# Nanobody side chains against a T/G mismatch-specific endonuclease

The target is a bacterial T/G mismatch-specific endonuclease.

Target sequence: MQNVLSKNNKAEILIRKSIFRLGIRYRLHDNRLPGCPDIVIPKHKTVIFINGCLWHGHNCKRGAIPKTNIKYWTEKIKRNKERDFENIMDLFLLNWRVITIWECSFRGLGKDNINILASECYRFLISGERYLELDSSFKSLIYKAKSP

Starting nanobody, numbered sequentially: QVQLVESGGGSVQAGGSLRLSCAASGSTSSIIVVGWFRQAPGKEREGVAALDIGDGLIYYANSVKGRFTVSLDNAKNTVYLQMNSLKPEDTALYYCAALARTSYNGGALTGRLYWGQGTQVTVSA

A model of the two together, with the target as the first chain:
């Protein structure tokens, strides 16, 4: 039975491949940066975090706290969110730009749809913005663009 | 556009207290996160505290935990940093920074970082 980390690894690989096809060079899991970002793009001074919605406490259906051991999960998720927040603030201090990709933005999408997500990351890379966040609203837009 | 103005800095003896204010103006409803940062003479700028407006998460650097408290007054669009039990090591120029949403494009939220000009805090032995 696969867990959330296993699914994020597969999606991470697809996202990395899509970014590479767009001509973007990257490094993986740089331990020297706050939060050990999943993807590091030095040319654009940008990091990417690919977050599971439950584990990182996203406010979506997938982020709902399990009923069993609710005290444990509530405290664990709170600490994860605090650490995520700290890491992003520290990255801004180091003049890094941050992309947060929530699981709900890509779960259930095929490879072609992940290419669309990667294209949005590219638009951000060539912009002047400091932060990009992709969540389930982005997936809904992809479905509408592909509707019959 | 967001503008940030810090105030409340000054000189105080070790063990004393100061309260810093960060007044936000402009597109204040777009602010997602407010943070306090500081830069001591000869040192790199470091994070002190931060507040997530949406879910109320608060972060403190280890060096200030238990001594500093961040709070928000929505009516005044002002974030405060209460600094108690001040030490000479807290001497620094203190900055307010805000991460503000600049656009929302079909589920893609972008943000920009705005900085205040800073307010000096000096703690003497």
């Amino acid at each position: 039975m696969q867990n959330v980390l296993s699914k994020n690894n597969k999606a991470e690989i697809l996202i990395r491949k899509s970014i590479f096809r767009l001509g973007i060079r990257y490094r993986l899991h740089d331990n020297r940066l706050p939060g050990c970002p999943d993807i590091v793009i030095p040319k654009h001074k940008t990091v990417i975090f690919i977050n599971g919605c439950l584990w990182h406490g996203h406010n979506c259906k997938r982020g709902a706290i399990p009923k069993t051991n609710i005290k444990y999960w509530t405290e664990k998720i709170k600490r994860n969110k605090e650490r995520d927040f700290e890491n992003i603030m520290d990255l801004f201090l180091l003049n890094w730009r941050v992309i947060t990709i929530w699981e709900c933005s890509f779960r259930g999408l095929g490879k072609d749809n992940i290419n669309i997500l990667a294209s949005e990351c590219y638009r951000f890379l060539i912009s002047g913005e400091r932060y990009l966040e992709l969540d389930s609203s982005f997936k809904s837009l992809i479905y509408k663009a592909k509707s019959p | 556009q967001v503008q940030l103005v810090e105030s409340g800095g000054g000189s105080v003896q070790a063990g004393g207290s100061l309260r810093l204010s960060c007044a936000a103006s402009g597109s204040t409803s777009s602010i997602i996160v407010v943070g306090w940062f500081r830069q001591a003479p000869g040192k790199e700028r470091e994070g002190v505290a931060a507040l997530d407006i949406g879910d109320g998460l608060i972060y403190y650097a280890n060096s200030v935990k238990g001594r500093f408290t961040v709070s928000l007054d929505n009516a005044k669009n002002t974030v405060y940093l209460q600094m108690n039990s001040l030490k000479p090591e807290d001497t620094a120029l203190y900055y307010c920074a805000a991460l503000a949403r600049t656009s929302y494009n079909g589920g893609a939220l972008t943000g920009r970082l705005y900085w205040g000009q800073g307010t000096q805090v000096t703690v003497s032995a």

Every structure and every effect on binding described here is a computational prediction, not a measurement.

## CDR3 and the neighboring loops

The first design combines A108I and L113F in CDR3. The binder's Ala108 rests against target Glu120 and Phe138, and its Leu113 against target Phe92 and Arg130. Predicted affinity increases, and this design becomes the current lead. Ile108 additionally reaches target Leu134, Phe113 keeps the leucine's partners, and binder Tyr59 and Tyr104 gain hydrogen bonds to target Asp90 and Asp135, respectively. The larger side chains probably bury more nonpolar surface, though neither can be credited alone.

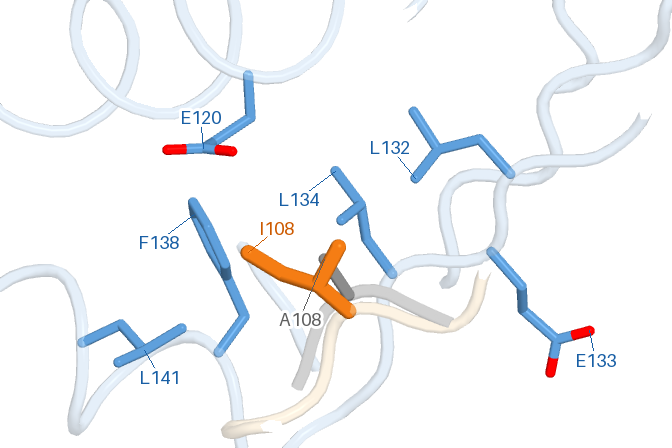
A108I near target Glu120, Leu134 and Phe138, with the old side chain gray, the new one orange and target residues blue. Here and below, any dashes link polar atoms that lie close in one sampled model; only those that persist from model to model count as bonds in the text.

The next design makes V33F, Y59L, T102L and Y104S. Binder Val33 (CDR1) touches target Phe85 and Met89, while Tyr59 (CDR2) lies against target Phe85 and Glu86 and bonds to Asp90. In CDR3, Thr102 and Tyr104 hydrogen-bond to target Glu129 and Asp135. The predicted effect is strongly negative. Phe33 keeps the valine's partners, but the hydrogen bonds of the other changed residues vanish, as does the salt bridge from binder Arg112 to target Glu129. Their combined loss may explain the decline.

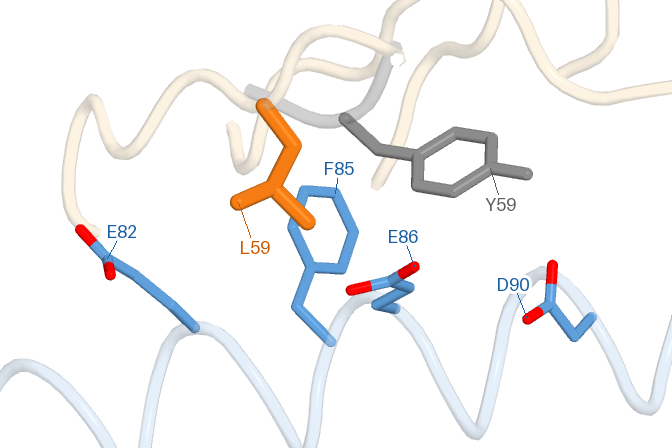
Y59L beside target Glu82, Phe85, Glu86 and Asp90.

Returning to the current lead, L109P is paired with F113L. Binder Leu109 touches target Tyr131 and shares a backbone hydrogen bond with Glu133 in the same strand; Phe113 meets target Phe92 and Arg130. The pair is predicted to diminish binding sharply. Pro109 retains the backbone bond but leaves Tyr131, and Leu113 reaches only Phe92. Proline's rigid ring may suit this strand pairing poorly, and the reversal at 113 could add to the cost.

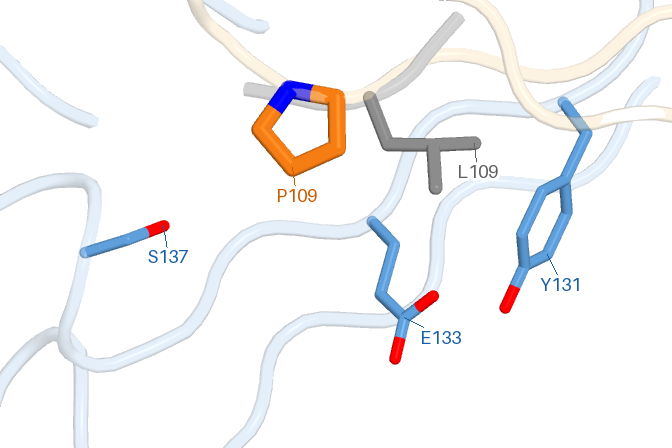
L109P beside target Tyr131 and Glu133.

Another design carries L57R, L99Y, T102A and N105Q. In CDR2, Leu57 lies along target Lys81, Glu82 and Phe85. In CDR3, Leu99 touches target Phe92 and Tyr131, Thr102 bonds to target Glu129, and Asn105 grazes target Leu141. Predicted affinity decreases greatly, and the model cannot place the binder reliably. With no contacts to inspect, one can only suspect that polar groups at 57 and 99 fit their aromatic neighbors badly.

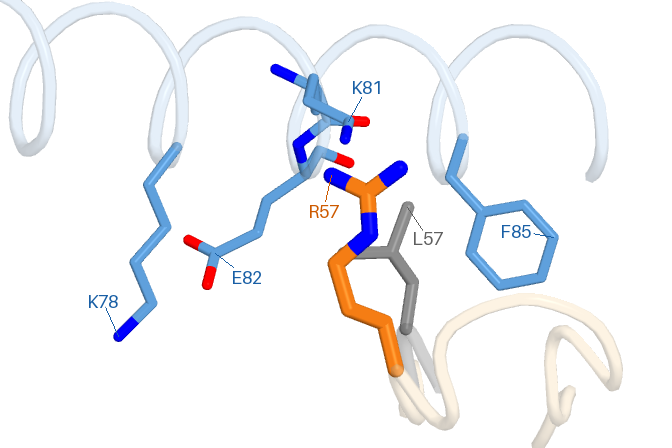
L57R near target Lys81, Glu82 and Phe85, with the variant overlaid on the earlier pose.

L99F and G107F introduce aromatic rings into CDR3, where Leu99 meets target Phe92 and Tyr131 and the backbone of Gly107 bonds to that of target Asp135. These changes are predicted to be very harmful. Phe99 keeps the same neighbors, while Phe107 lies against target Ser137, Ser140 and Leu141 without the backbone bond. The loop may need glycine's small size or flexibility here, so new contacts need not mean a better fit.

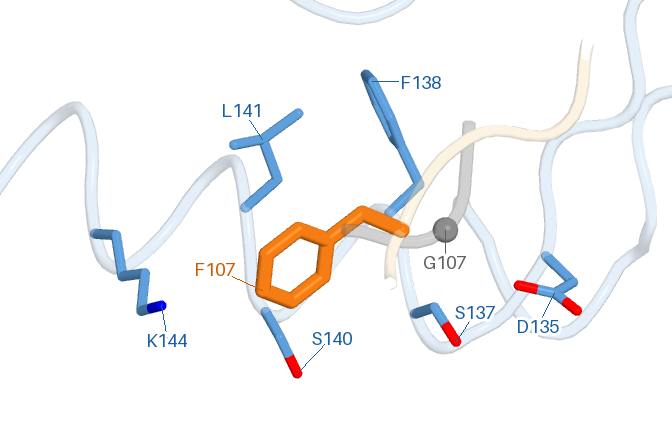
G107F among target Asp135, Ser137, Ser140 and Leu141.

L57P and G111R alter the binder's Leu57, which lies along target Lys81, Glu82 and Phe85, and its Gly111, whose backbone pairs with target Arg130 and Tyr131. Together they are predicted to destabilize the complex severely, and no dependable binding geometry emerges. Arginine may be too large for such a close approach to the strand, or proline may distort CDR2.

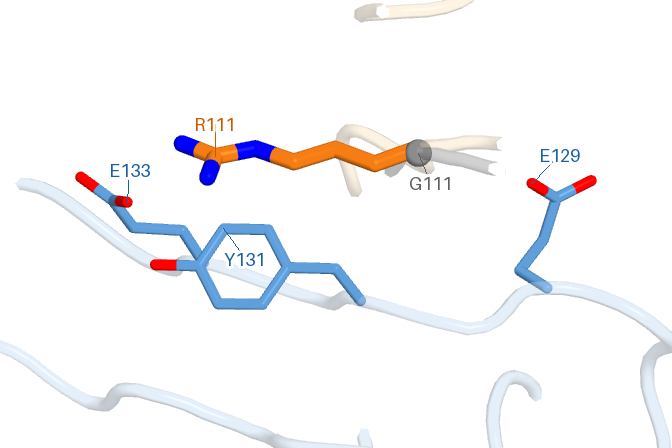
G111R near target Glu129, Tyr131 and Glu133, with the variant overlaid on the earlier pose.

## CDR3 along the target strand

N105Q and F113R replace binder Asn105, which only brushes target Leu141, and Phe113, which sits against target Phe92 and Arg130. Predicted affinity decreases. Gln105 finds no lasting partner. Arg113 hydrogen-bonds to target Asn95 and the Phe92 backbone, but brings its positive charge close to Arg130. Repulsion and lost aromatic packing plausibly outweigh the new bonds.

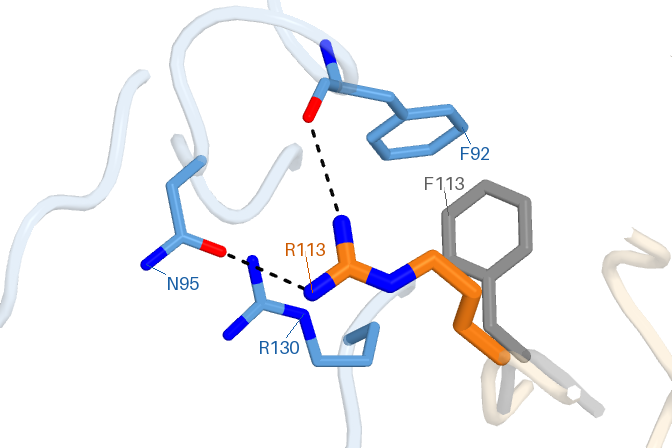
F113R beside target Phe92, Asn95 and Arg130.

The following design combines D52Y, L109I, G111A and F113N. Binder Asp52, in CDR2, touches target Phe85; binder Leu109 and Gly111 pair with the target strand; and Phe113 contacts target Phe92 and Arg130. A large negative effect is predicted. Tyr52 stays against Phe85 and the strand pairing survives, with Ala111 gaining packing against target Tyr131 as Ile109 loses it. Asn113 abandons Phe92 and scarcely reaches Arg130, a likely cost, although the changes cannot be separated.

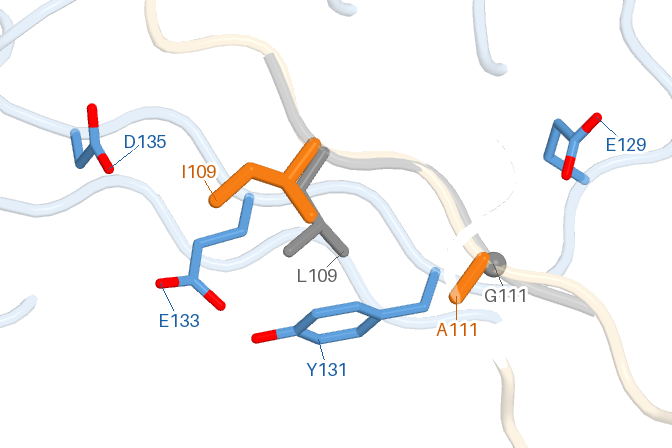
L109I and G111A along target Glu129, Tyr131 and Glu133.

I108T and L109I change adjacent binder residues: Ile108 nestles among target Glu120, Leu134 and Phe138, and Leu109 leans on target Tyr131. This design is predicted to diminish binding. Thr108 gains target Leu132 but loses Phe138, and Ile109 keeps its backbone bond while leaving Tyr131. A smaller, more polar residue at 108 probably fills this largely hydrophobic site less well.

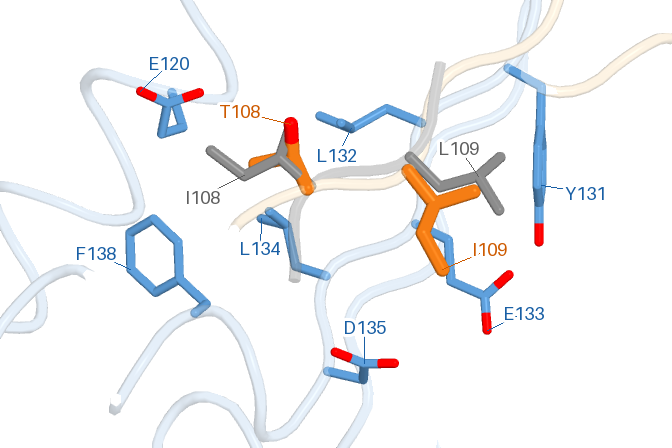
I108T and L109I near target Glu120, Tyr131, Leu134 and Phe138.

Next come I58L, at a CDR2 residue that just skims target Phe85, and L109F, at the leucine beside target Tyr131. The predicted effect is negative. Leu58 remains peripheral, while Phe109 lies against target Glu133 instead of Tyr131, and binder Tyr104 trades target Asp135 for Ser137. The ring may fit less comfortably than leucine, but the contacts give no firm explanation.

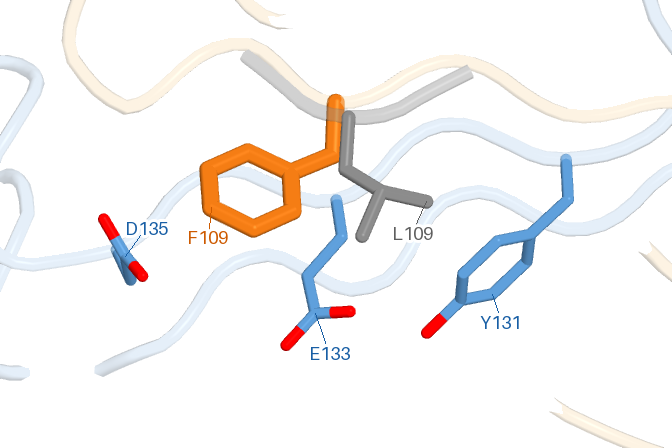
L109F beside target Tyr131, Glu133 and Asp135.

## The target helix and the strand's flanks

V33T, I58M, T102Y and F113W span the binder's CDRs. Val33 touches target Phe85 and Met89, Ile58 skims Phe85, Thr102 bonds to target Glu129, and Phe113 meets target Phe92 and Arg130. The set is predicted to be harmless but no improvement, so the current lead stays. Thr33, Met58 and Trp113 preserve their predecessors' contacts, suggesting that another aromatic ring is acceptable at 113. Tyr102 lets go of Glu129, a loss perhaps offset by a new salt bridge between binder Arg101 and target Glu133.

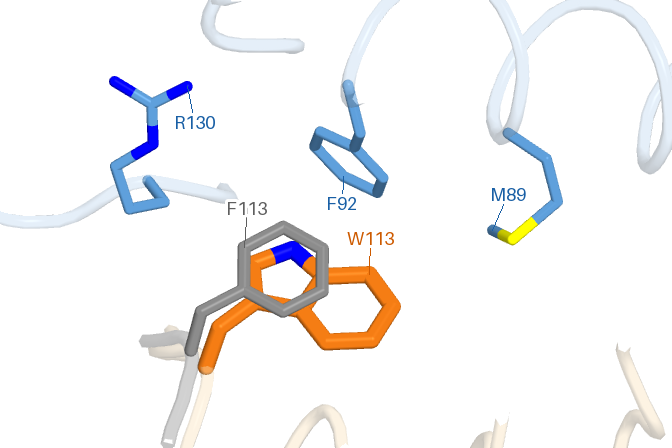
F113W beside target Met89, Phe92 and Arg130.

L57R and G107L act on binder Leu57, beside target Lys81, Glu82 and Phe85, and Gly107, backbone-bonded to target Asp135. Predicted affinity decreases steeply. Arg57 retains only Phe85, and the salt bridge from binder Asp55 to Lys81 breaks, possibly disturbed by the added positive charge. Leu107 touches target Ser140 but, like phenylalanine, loses the backbone bond. Binder Thr102 also separates from target Glu129.

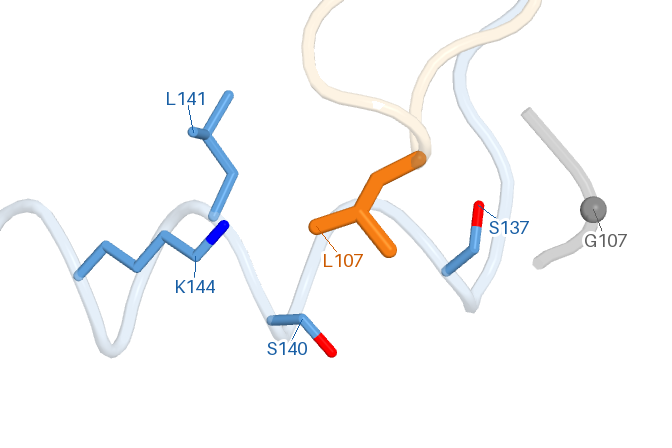
G107L near target Ser137, Ser140 and Leu141, with the old binder overlaid on the new pose.

G107S, L109N, T110S and F113K all place polar side chains in CDR3. Binder Gly107 and Leu109 bond to the backbones of target Asp135 and Glu133, Thr110 touches target Glu129, and Phe113 meets target Phe92 and Arg130. The combination is predicted to be highly harmful, leaving the binder's position uncertain. Removing hydrophobic surface and putting lysine near Arg130 are plausible causes.

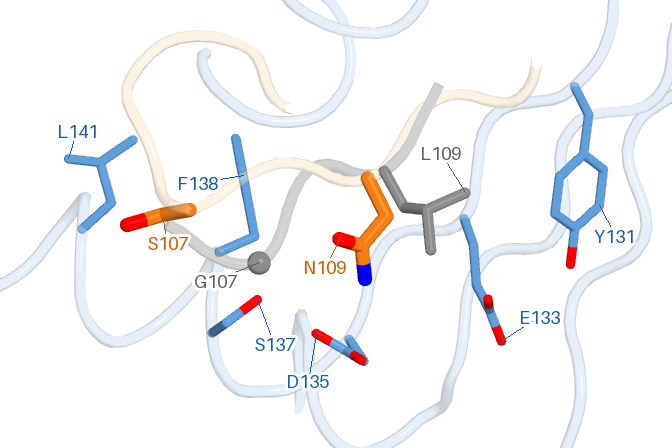
L109N and G107S near target Tyr131, Glu133 and Asp135.

G111A alone adds a methyl group where the binder's backbone pairs with target Arg130 and Tyr131. It is predicted to stabilize the complex, and this design becomes the current lead. Ala111 keeps the backbone bonds and adds side-chain contact with Tyr131, apparently filling a small gap. The earlier decline in a design containing G111A therefore probably came from the accompanying changes.

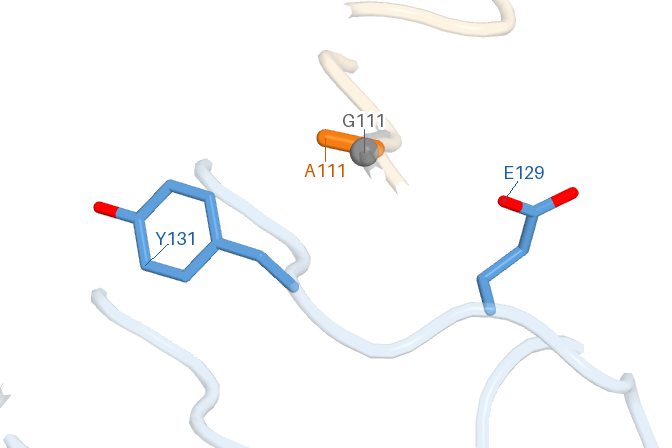
G111A beside target Glu129 and Tyr131.

On this new lead, V33I, D52L, G106P and T110P are made together. Binder Val33 touches target Phe85 and Met89, Asp52 touches Phe85, Gly106 grazes target Ser137, Phe138 and Leu141, and Thr110 rests against target Glu129. The design is predicted to boost binding and becomes the current lead. Ile33 and Leu52 offer the same partners more nonpolar surface, Pro106 stays peripheral, and Pro110 also reaches target Leu132. Binder Ile32 now meets target Tyr131, Leu109 shifts from Tyr131 to Glu133, and Arg101 forms a salt bridge with Glu133. Better burial and a stiffer CDR3 may both contribute.

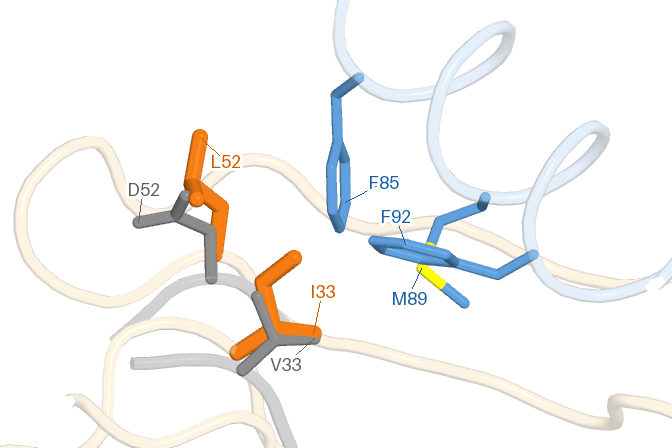
V33I and D52L near target Phe85, Met89 and Phe92.

## The whole interface

This last design is the best overall, with far higher predicted affinity than the start and a confidently modelled interface. It carries V33I, D52L, G106P, A108I, T110P, G111A and L113F.

Final sequence: QVQLVESGGGSVQAGGSLRLSCAASGSTSSIIIVGWFRQAPGKEREGVAALLIGDGLIYYANSVKGRFTVSLDNAKNTVYLQMNSLKPEDTALYYCAALARTSYNPGILPARFYWGQGTQVTVSA

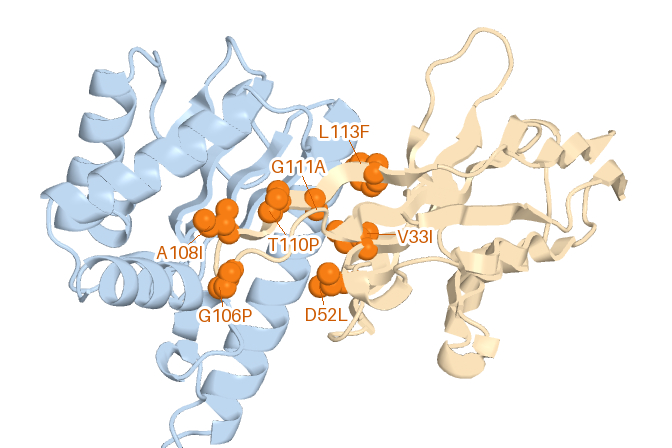
The final complex, with the target pale blue, the binder pale orange and changed side chains as orange spheres.

The predictions favor hydrophobic cover for the target helix bearing Phe85, Met89, Phe92 and Leu93, supplied by binder Ile33, Phe37, Leu52, Leu57, Tyr59 and Leu99. Polar contacts accompany it: binder Asp55 with target Lys81, Tyr59 with target Asp90, Thr102 and Arg112 with target Glu129, and Arg101 with target Glu133.

They also favor a CDR3 whose backbone pairs with the target from Arg130 to Asp135. That means glycine at binder position 107, a branched hydrophobic residue at 108, leucine at 109, alanine at 111 and an aromatic ring at 113, with proline accommodated at 106 and 110. Binder Tyr104's bond to Asp135 appears dispensable, since the best design lacks it.

The predictions argue against positive charge at binder positions 57 and 113, bulk at 107 or 111, and polar replacements for the hydrophobic residues of CDR3. Most of these changes were tested in combination, so the clearest single preference is for alanine over glycine at 111.